The binder covered a surface of D-glycero-beta-D-manno-heptose-1,7-bisphosphate 7-phosphatase from Helicobacter pylori where an exposed strand edge lies between helices, mixing nonpolar patches with charged and amide side chains. Every structure and effect on binding described here came from a prediction model, and should be read as a plausible estimate rather than a measurement.

Target sequence: MNTNKALFLDRDGIINIDKGYVSQKEDFEFQKGIFELLKHAKSLGYKLLLITNQSGINRGYYTLKDFEQLTQYLQESLFKELGFNLDGIYFCRHAPEENCACRKPKPSLILQAAKEHQICLEQSFMIGDKESDMLAGLNAKVKNNLLLIQNPLKTPHSWIQCKDFKEMIDLIK

Starting sequence of the 63-residue minibinder: PKKRKYFVFAELQTGIGKMVPVWLTDEQATDPKLLKRATKDALNKPDSSREDLKDIIRPMLLN

The two are predicted to dock like this:
Amino acid sequence: MNTNKALFLDRDGIINIDKGYVSQKEDFEFQKGIFELLKHAKSLGYKLLLITNQSGINRGYYTLKDFEQLTQYLQESLFKELGFNLDGIYFCRHAPEENCACRKPKPSLILQAAKEHQICLEQSFMIGDKESDMLAGLNAKVKNNLLLIQNPLKTPHSWIQCKDFKEMIDLIK
Amino acid sequence: PKKRKYFVFAELQTGIGKMVPVWLTDEQATDPKLLKRATKDALNKPDSSREDLKDIIRPMLLN
């Protein structure tokens, strides 16, 4: 029985400022307010699971080792700042033209994480800053999908638009 | 011997990459044969029968 709840998070644009193909710690800058969001979710018992597309690997912009080292830096920085880190990292290294089985908006990364951590998707959240994050969450049947967007769009959609992490904190209970 | 929490890289046949916690002794984390076996055992829990693990395993000690 799946008894755990998760906060699924994108990396670029959520954890860190999206500068395009961020691969080195010198370019890695945490988003303002992300520590408060992670602390809030952790205090409520959410598993913290990173779900990220990393096409820069197969495009040749950086190596798998670059990604591993940056992810180690991320986990060490979170532990130093918060006293905890992410419970798991799931990533796709493929470029879009490879037509792989795992790149968002496909749900495969989320479903793999949910299986391994025994996640009840009905009690879980996906947060991202791109439509592909929202579609990945919907395709996986994650109950709550929150889009970080400064200027909310008026068109109908199946996800909740939040202008900042403070609004997300108010929705994650 | 005391086990510590390492994060290890694994790549599944489906193309999904993951970096997940595995509890290892320092000997398991430093000996390639012990590391491969311990990581394979930890990652082949129930419902992992479909995954073919790649042998690229890099332990990272956190904390």
């Amino acid at each position: 029985m799946n008894t755990n709840k998760a906060l699924f998070l994108d990396r670029d644009g959520i954890i860190n400022i999206d500068k395009g193909y961020v691969s080195q710690k010198e370019d890695f800058e945490f988003q303002k307010g992300i520590f408060e969001l992670l602390k809030h979710a952790k205090s409520l018992g959410y598993k913290l699971l990173l779900i990220t597309n990393q096409s820069g690997i197969n495009r040749g912009y950086y190596t798998l080792k670059d990604f591993e080292q940056l992810t180690q830096y991320l986990q060490e920085s979170l532990f130093k700042e918060l006293g905890f880190n992410l419970d798991g990292i799931y990533f796709c290294r493929h470029a879009p033209e490879e037509n792989c089985a795992c790149r968002k908006p496909k749900p495969s990364l989320i479903l793999q994480a949910a299986k391994e951590h025994q996640i009840c998707l009905e009690q879980s959240f996906m947060i991202g800053d791109k439509e592909s994050d929202m579609l990945a969450g919907l395709n996986a049947k994650v109950k709550n999908n929150l889009l970080l967007i400064q200027n909310p769009l008026k068109t109908p959609h199946s996800w909740i638009q939040c202008k900042d992490f403070k609004e997300m904190i108010d929705l994650i209970k | 011997p005391k086990k510590r929490k390492y994060f290890v890289f694994a790549e599944l046949q489906t193309g999904i990459g993951k970096m997940v916690p595995v509890w290892l002794t320092d000997e398991q984390a430093t000996d390639p044969k012990l590391l491969k076996r311990a990581t394979k055992d930890a990652l082949n829990k129930p419902d992992s029968s479909r995954e073919d693990l790649k042998d690229i395993i890099r332990p990272m000690l956190l904390n």

At the start, Gly17 and Met19 in the binder's second strand formed backbone hydrogen bonds with target Phe91 and Ile89, while neighboring strands and loops reached the flanking helices. Each variant was made from, and compared with, the working design, meaning the best design up to that point.

## Variant 1: Ser49Glu and Glu51Ser

The loop swaps Ser49Glu and Glu51Ser left the predicted stability of the complex about the same and were not kept. Binder Glu51 had formed a salt bridge with target Lys115, whereas Ser51 hydrogen-bonded to target Lys42 and Asp87. Position 49, previously without a steady partner, grazed target Lys47. Contacts were also gained and lost elsewhere, and these exchanges may have balanced out.

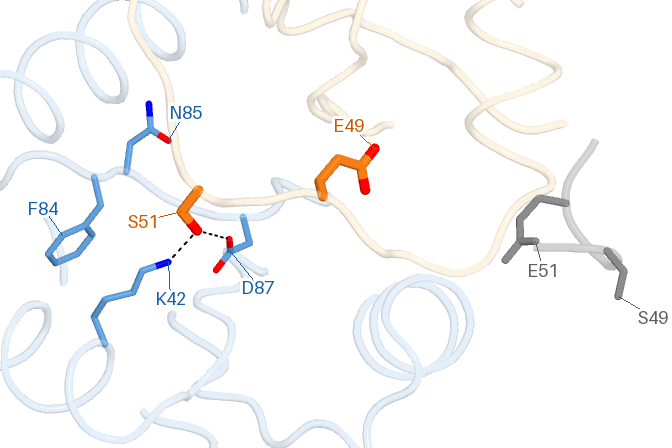
Glu51Ser and Ser49Glu near target Lys42, Phe84, Asn85 and Asp87, with the earlier binder superimposed on the new pose, old side chains gray, new ones orange and target residues blue. Here and below, any dashes link polar atoms that lie close in one sampled model; the text goes by what most predictions agree on, which may be fewer bonds.

## Variant 2: Glu11Tyr and Gly15Asp

With Glu11Tyr and Gly15Asp, predicted binding appeared diminished, and the starting design was retained. In the first strand, Tyr11 replaced a salt bridge to target Arg93 with packing against Leu64, Phe91 and Arg93. In the second, Asp15 rested against target His94, which glycine had only brushed. The lost charge pair or the loss of glycine's backbone freedom could have been responsible.

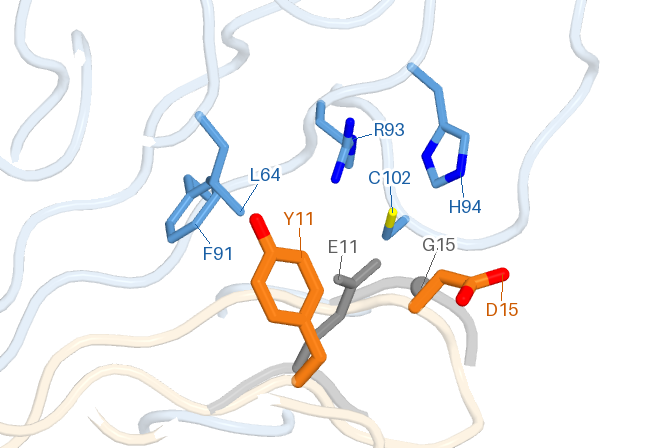
Glu11Tyr and Gly15Asp with target Leu64, Phe91, Arg93, His94 and Cys102.

## Variant 3: Phe9Ile, Gly15Ser and Gly17Phe

For Phe9Ile, Gly15Ser and Gly17Phe, the computed change in binding was a large decrease, and the swaps were dropped. The binder could not be placed reliably, so its new contacts were unknown. Previously, binder Phe9 had lain against target Leu64, Glu68 and Phe91, Gly15 had made only glancing contacts, and Gly17 had paired with the backbone of target Phe91. A bulky ring at position 17 may have obstructed that pairing, although this swap was never tested alone.

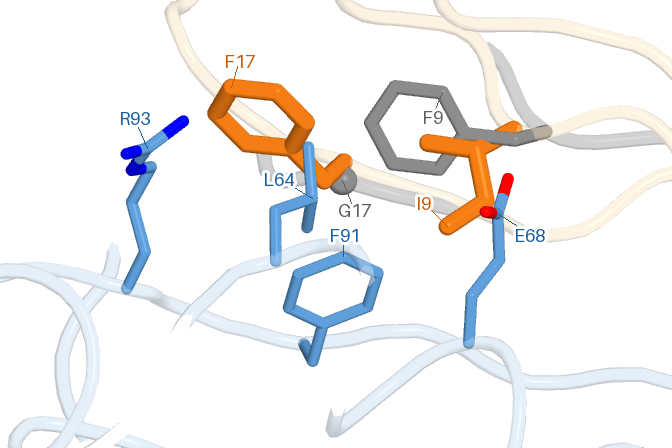
Phe9Ile and Gly17Phe with target Leu64, Glu68, Phe91 and Arg93.

## Variant 4: Ile16Asn and Glu51Trp

Within the binder, Ile16Asn and Glu51Trp sharply decreased the predicted affinity and were discarded. No dependable binding arrangement emerged. Second-strand Ile16 had nestled among target Cys102, Ser108, Leu109 and Gln112, a partly nonpolar patch where asparagine would probably be costly to bury. Tryptophan also removed the charge that had paired with target Lys115, though variant 1 had tolerated losing that bridge.

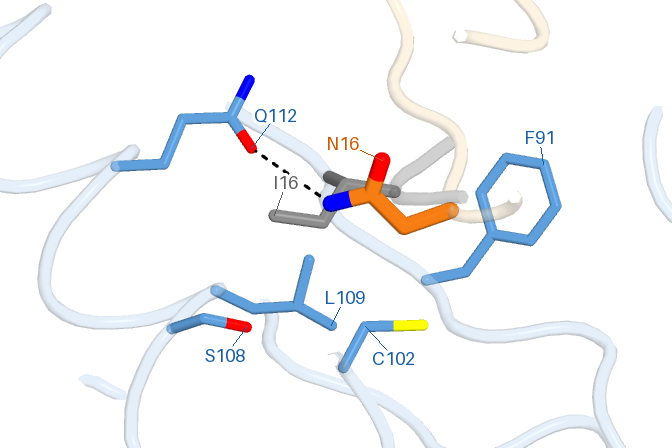
Ile16Asn with target Phe91, Cys102, Ser108, Leu109 and Gln112.

## Variant 5: Lys18Val

Lys18Val slightly strengthened the modelled interaction and entered the working design. This second-strand lysine had leaned on target Tyr90 and formed a salt bridge with Glu116, and valine kept only the Tyr90 contact. Beta-branched residues favor strand conformations, so a steadier pairing strand may have outweighed the lost bridge.

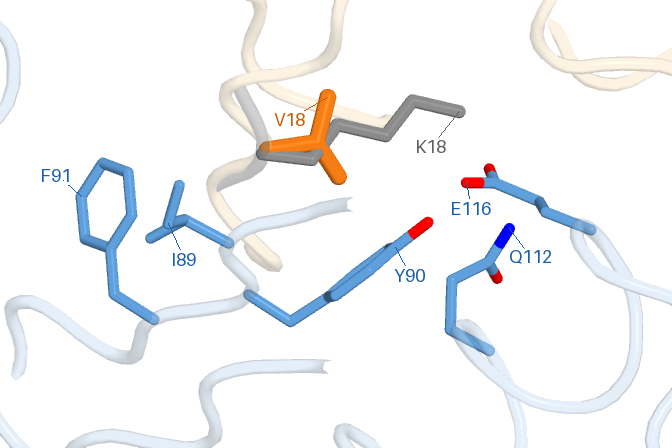
Lys18Val with target Ile89, Tyr90, Phe91, Gln112 and Glu116.

## Variant 6: Phe9Ser and Leu12Lys

The prediction for the first-strand swaps Phe9Ser and Leu12Lys was enhanced binding, and both were carried forward. Ser9 stayed against target Leu64, Glu68 and Phe91, adding side-chain and backbone hydrogen bonds to Glu68. Position 12 traded contact with target Gln112 for a salt bridge to Glu116. The binder also shifted, bringing its residues 5 to 7 against target Gln72. Polar partners for the acidic side chains plausibly helped, but neither swap could be credited separately.

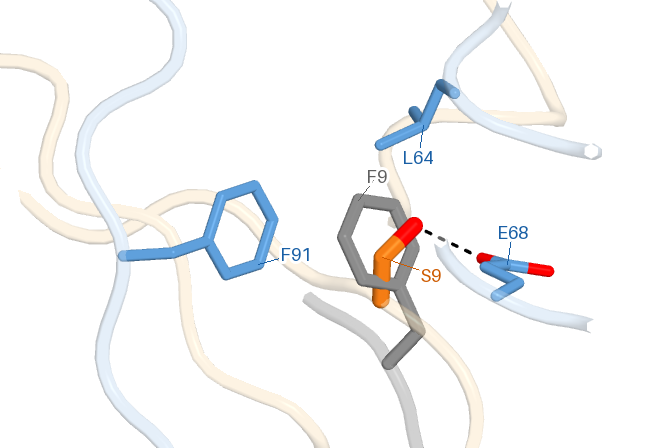
Phe9Ser with target Leu64, Glu68 and Phe91.

## Variant 7: Phe7Gln

Phe7Gln was predicted to destabilize the complex and was rejected. Like phenylalanine, this first-strand glutamine made a backbone hydrogen bond to target Gln72 and touched Gln75, and it additionally lay against Thr71 and Gln72. Elsewhere, binder Tyr6 lost target Gln72, and binder Met60 lost target Leu64 and Phe91 while gaining Glu68. The helix surface facing position 7 may prefer a nonpolar partner, which is easier to strip of water than an amide.

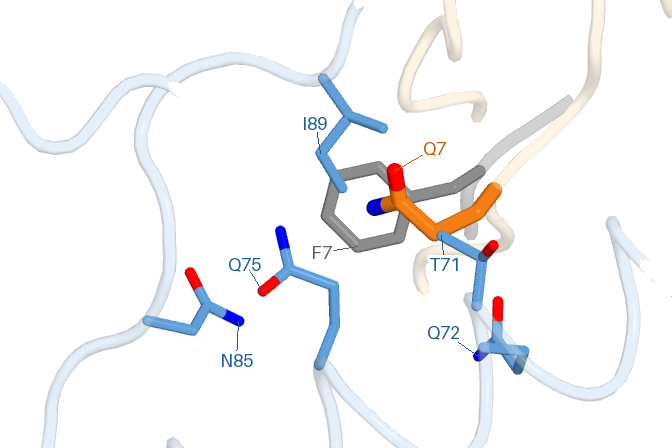
Phe7Gln with target Thr71, Gln72, Gln75, Asn85 and Ile89.

## Variant 8: Tyr6Gln, Val18Leu and Met19Arg

In the presence of Tyr6Gln, Val18Leu and Met19Arg, computed binding appeared greatly diminished, and none was kept. The binder's placement became uncertain. Its Tyr6 had contacted target Gln72 and its Val18 target Tyr90, while its Met19 had sat among target Phe67, Glu68, Thr71, Ile89 and Phe91. Forcing a charge into that largely hydrophobic pocket was a likely cause, though the other swaps may have contributed.

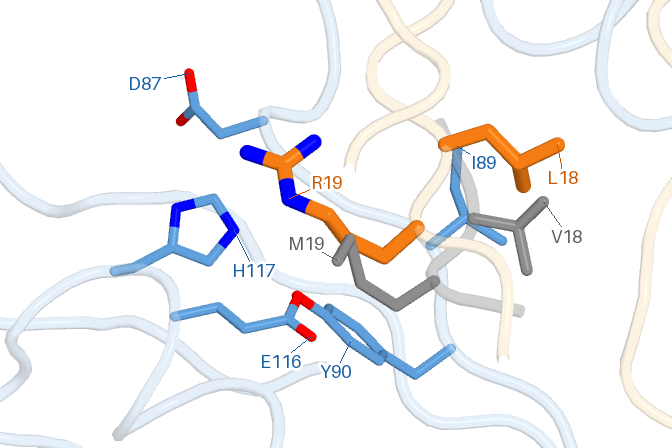
Met19Arg and Val18Leu near target Asp87, Ile89, Tyr90, Glu116 and His117, with the earlier binder superimposed on the new pose.

## Variant 9: Ile16Val

The predicted change in binding for Ile16Val was negligible, so isoleucine stayed. Valine preserved the contacts with target Ser108, Leu109 and Gln112, losing Cys102 but gaining Tyr90. A slightly smaller branched, nonpolar side chain apparently served this patch about equally well.

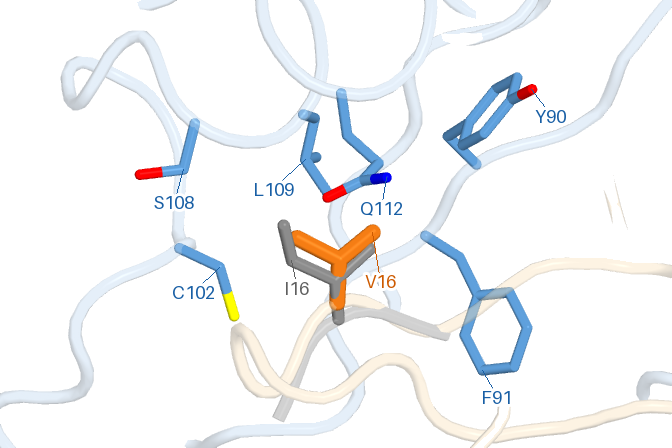
Ile16Val with target Tyr90, Phe91, Cys102, Ser108, Leu109 and Gln112.

## Variant 10: Lys12Tyr, Thr14Met and Leu61Asn

Together, Lys12Tyr, Thr14Met and Leu61Asn scarcely altered the binder's expected affinity and were not adopted. Tyr12 lay against target Gln112 and Glu116, replacing the salt bridge to Glu116 with a hydrogen bond. Loop residue Met14 settled against target Ala101, which threonine had only skimmed. In the third strand, Asn61 gave up leucine's contact with target Glu68 and just reached Leu64. Small gains and losses may have cancelled.

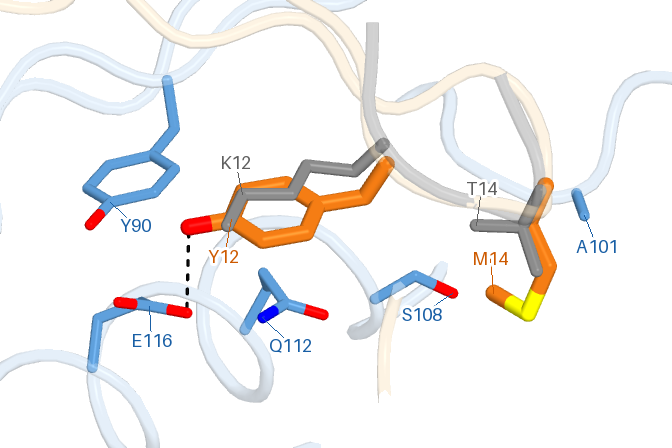
Lys12Tyr and Thr14Met with target Tyr90, Ala101, Ser108, Gln112 and Glu116.

## Variant 11: Lys5Ser

Lys5Ser left the predicted interaction essentially as it was, and the working design kept lysine. Either residue at this first-strand position made a backbone hydrogen bond to target Gln72, which probably explained why the side chain mattered little.

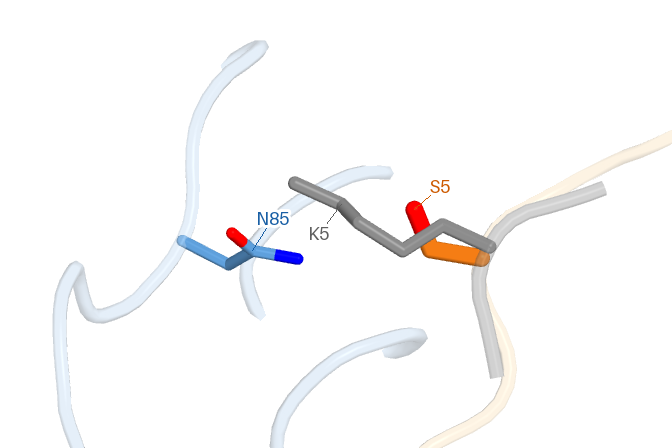
Lys5Ser with target Asn85.

## Variant 12: Phe7Leu, Lys45Met and Ser49Glu

For Phe7Leu, Lys45Met and Ser49Glu, the prediction was greatly enhanced binding, and all three joined the working design. Leu7 lost phenylalanine's backbone hydrogen bond to target Gln72 but fitted against Thr71, Gln72 and Gln75. Glutamine had reached the same residues in variant 7, suggesting that nonpolar character mattered here. Of the loop positions, neither steadily engaged before, Met45 grazed target Glu116 and Glu49 formed a salt bridge with target Lys115.

The binder shifted again, so that its Lys5 hydrogen-bonded to target Asn85 instead of Gln72 and its Ser9 lost the backbone bond to target Glu68. The gain could not be assigned to any one swap. Ser49Glu had formed no such bridge in variant 1, so its role seemed to depend on context.

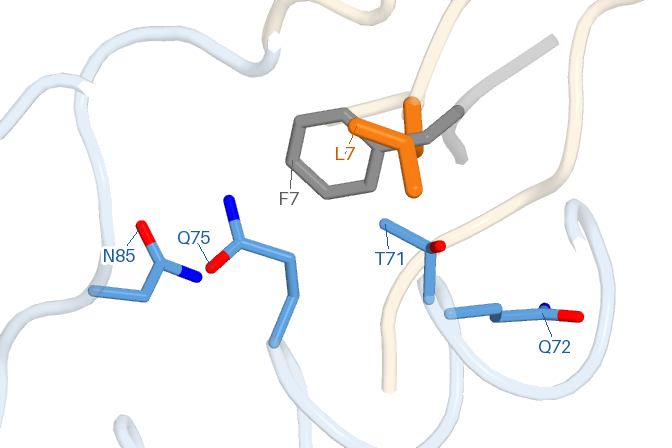
Phe7Leu with target Thr71, Gln72, Gln75 and Asn85.

## Variant 13: Lys5Asn, Ile16Asp and Met45His

Lys5Asn, Ile16Asp and Met45His probably destabilized the modelled complex and were set aside. Asn5 preserved the hydrogen bond to target Asn85, and His45 turned a marginal contact with target Glu116 into a hydrogen bond. Asp16 remained against target Cys102 and Leu109 and hydrogen-bonded to Gln112, but lost Ser108. Burying a carboxylate in place of isoleucine may have cost more than the new bonds returned.

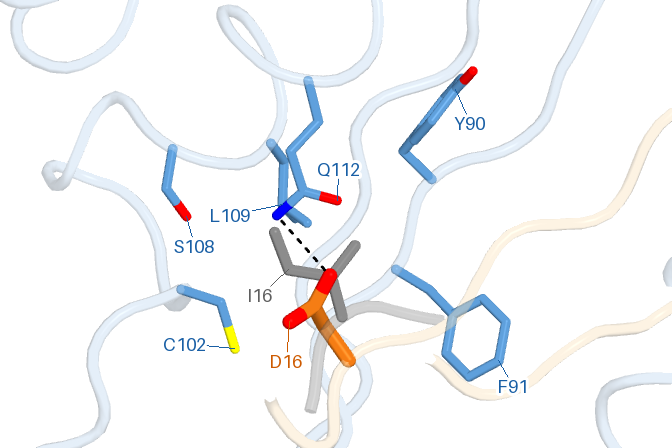
Ile16Asp with target Tyr90, Phe91, Cys102, Ser108, Leu109 and Gln112.

## Variant 14: Asp41Glu, Arg50Glu and Asn63Arg

With Asp41Glu, Arg50Glu and Asn63Arg, predicted binding appeared unaffected, and the working design stood. Binder positions 41, in the second helix, and 50, in a loop, had no lasting target contact before or after. Terminal Arg63 kept the backbone hydrogen bond to target Glu76 and added a salt bridge to it, perhaps worth little at a mobile chain end.

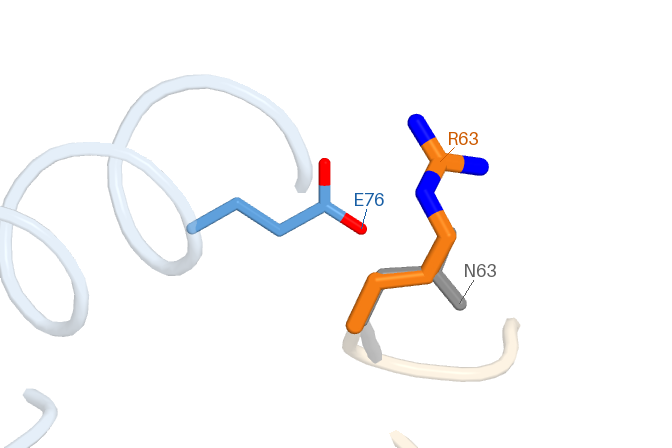
Asn63Arg with target Glu76.

## Variant 15: Lys40Met

The computed change in binding for Lys40Met was an increase, and the swap was kept. Neither residue at this second-helix position engaged the target steadily, and binder Pro21 lost its contact with target Asp87. The contacts did not explain the gain.

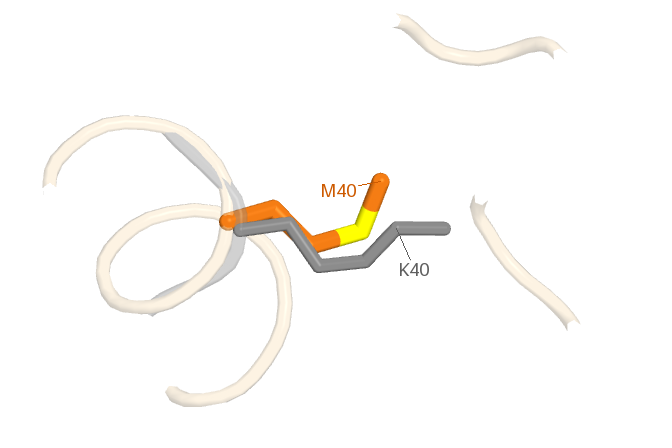
Lys40Met, with no target residue near enough to be shown.

## Variant 16: Lys12Phe, Arg50Glu and Asn63Arg

Within the binder, Lys12Phe, Arg50Glu and Asn63Arg did not appreciably alter the predicted affinity and were not retained. Phe12 lay against target Gln112 and Glu116 without lysine's salt bridge, so aromatic packing may have substituted for the charge pair. Position 50 remained unengaged, and Arg63 simply preserved the backbone hydrogen bond to target Glu76.

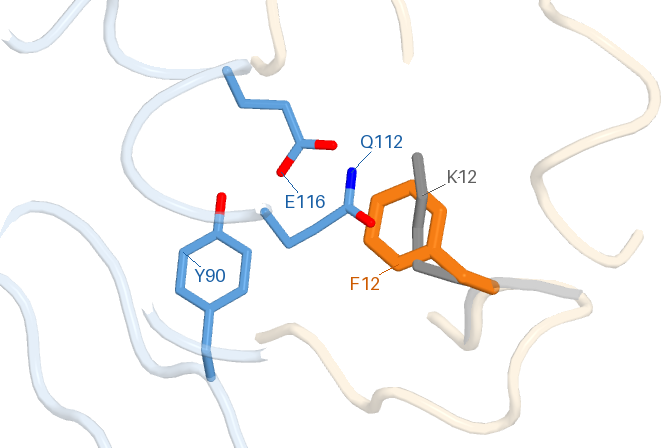
Lys12Phe with target Tyr90, Gln112 and Glu116.

## What the predictions favored

The best design was variant 15, which carried Phe7Leu, Phe9Ser, Leu12Lys, Lys18Val, Lys40Met, Lys45Met and Ser49Glu. It was predicted to bind far better than the start, and its interface was modelled with confidence.

Final sequence: PKKRKYLVSAEKQTGIGVMVPVWLTDEQATDPKLLKRATMDALNMPDSEREDLKDIIRPMLLN

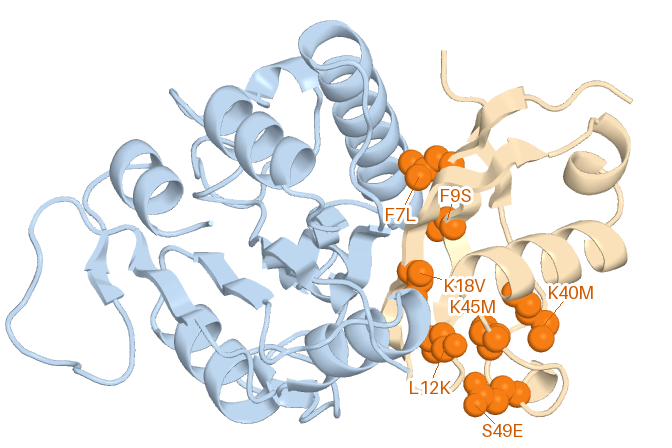
The whole final complex, with the target pale blue, the binder pale orange and side chains that differ from the start as orange spheres.

The predictions favored a binder strand paired with the target's Ile89 to Phe91 edge. That strand carried glycine at 17, valine at 18 against target Tyr90, methionine at 19 in the pocket by target Phe67, and isoleucine or valine at 16 against target Leu109.

Around this core, the favored combination placed nonpolar Leu7 against target Thr71, Gln72 and Gln75, a small hydrogen-bond donor at 9 beside target Glu68, and an acid at 49 near target Lys115, although each arrived with other swaps. Binder position 12 accepted lysine or an aromatic ring beside target Glu116, and methionine was preferred to lysine at 40 for reasons that remained unclear.

The predictions argued directly against glutamine at binder position 7. From combined swaps only, they also cautioned against polar or charged residues at 16, bulk at 17, arginine at 19, and tyrosine at 11 together with aspartate at 15. Preserving strand pairing and nonpolar packing appeared a better guide to predicted binding than adding salt bridges at the rim.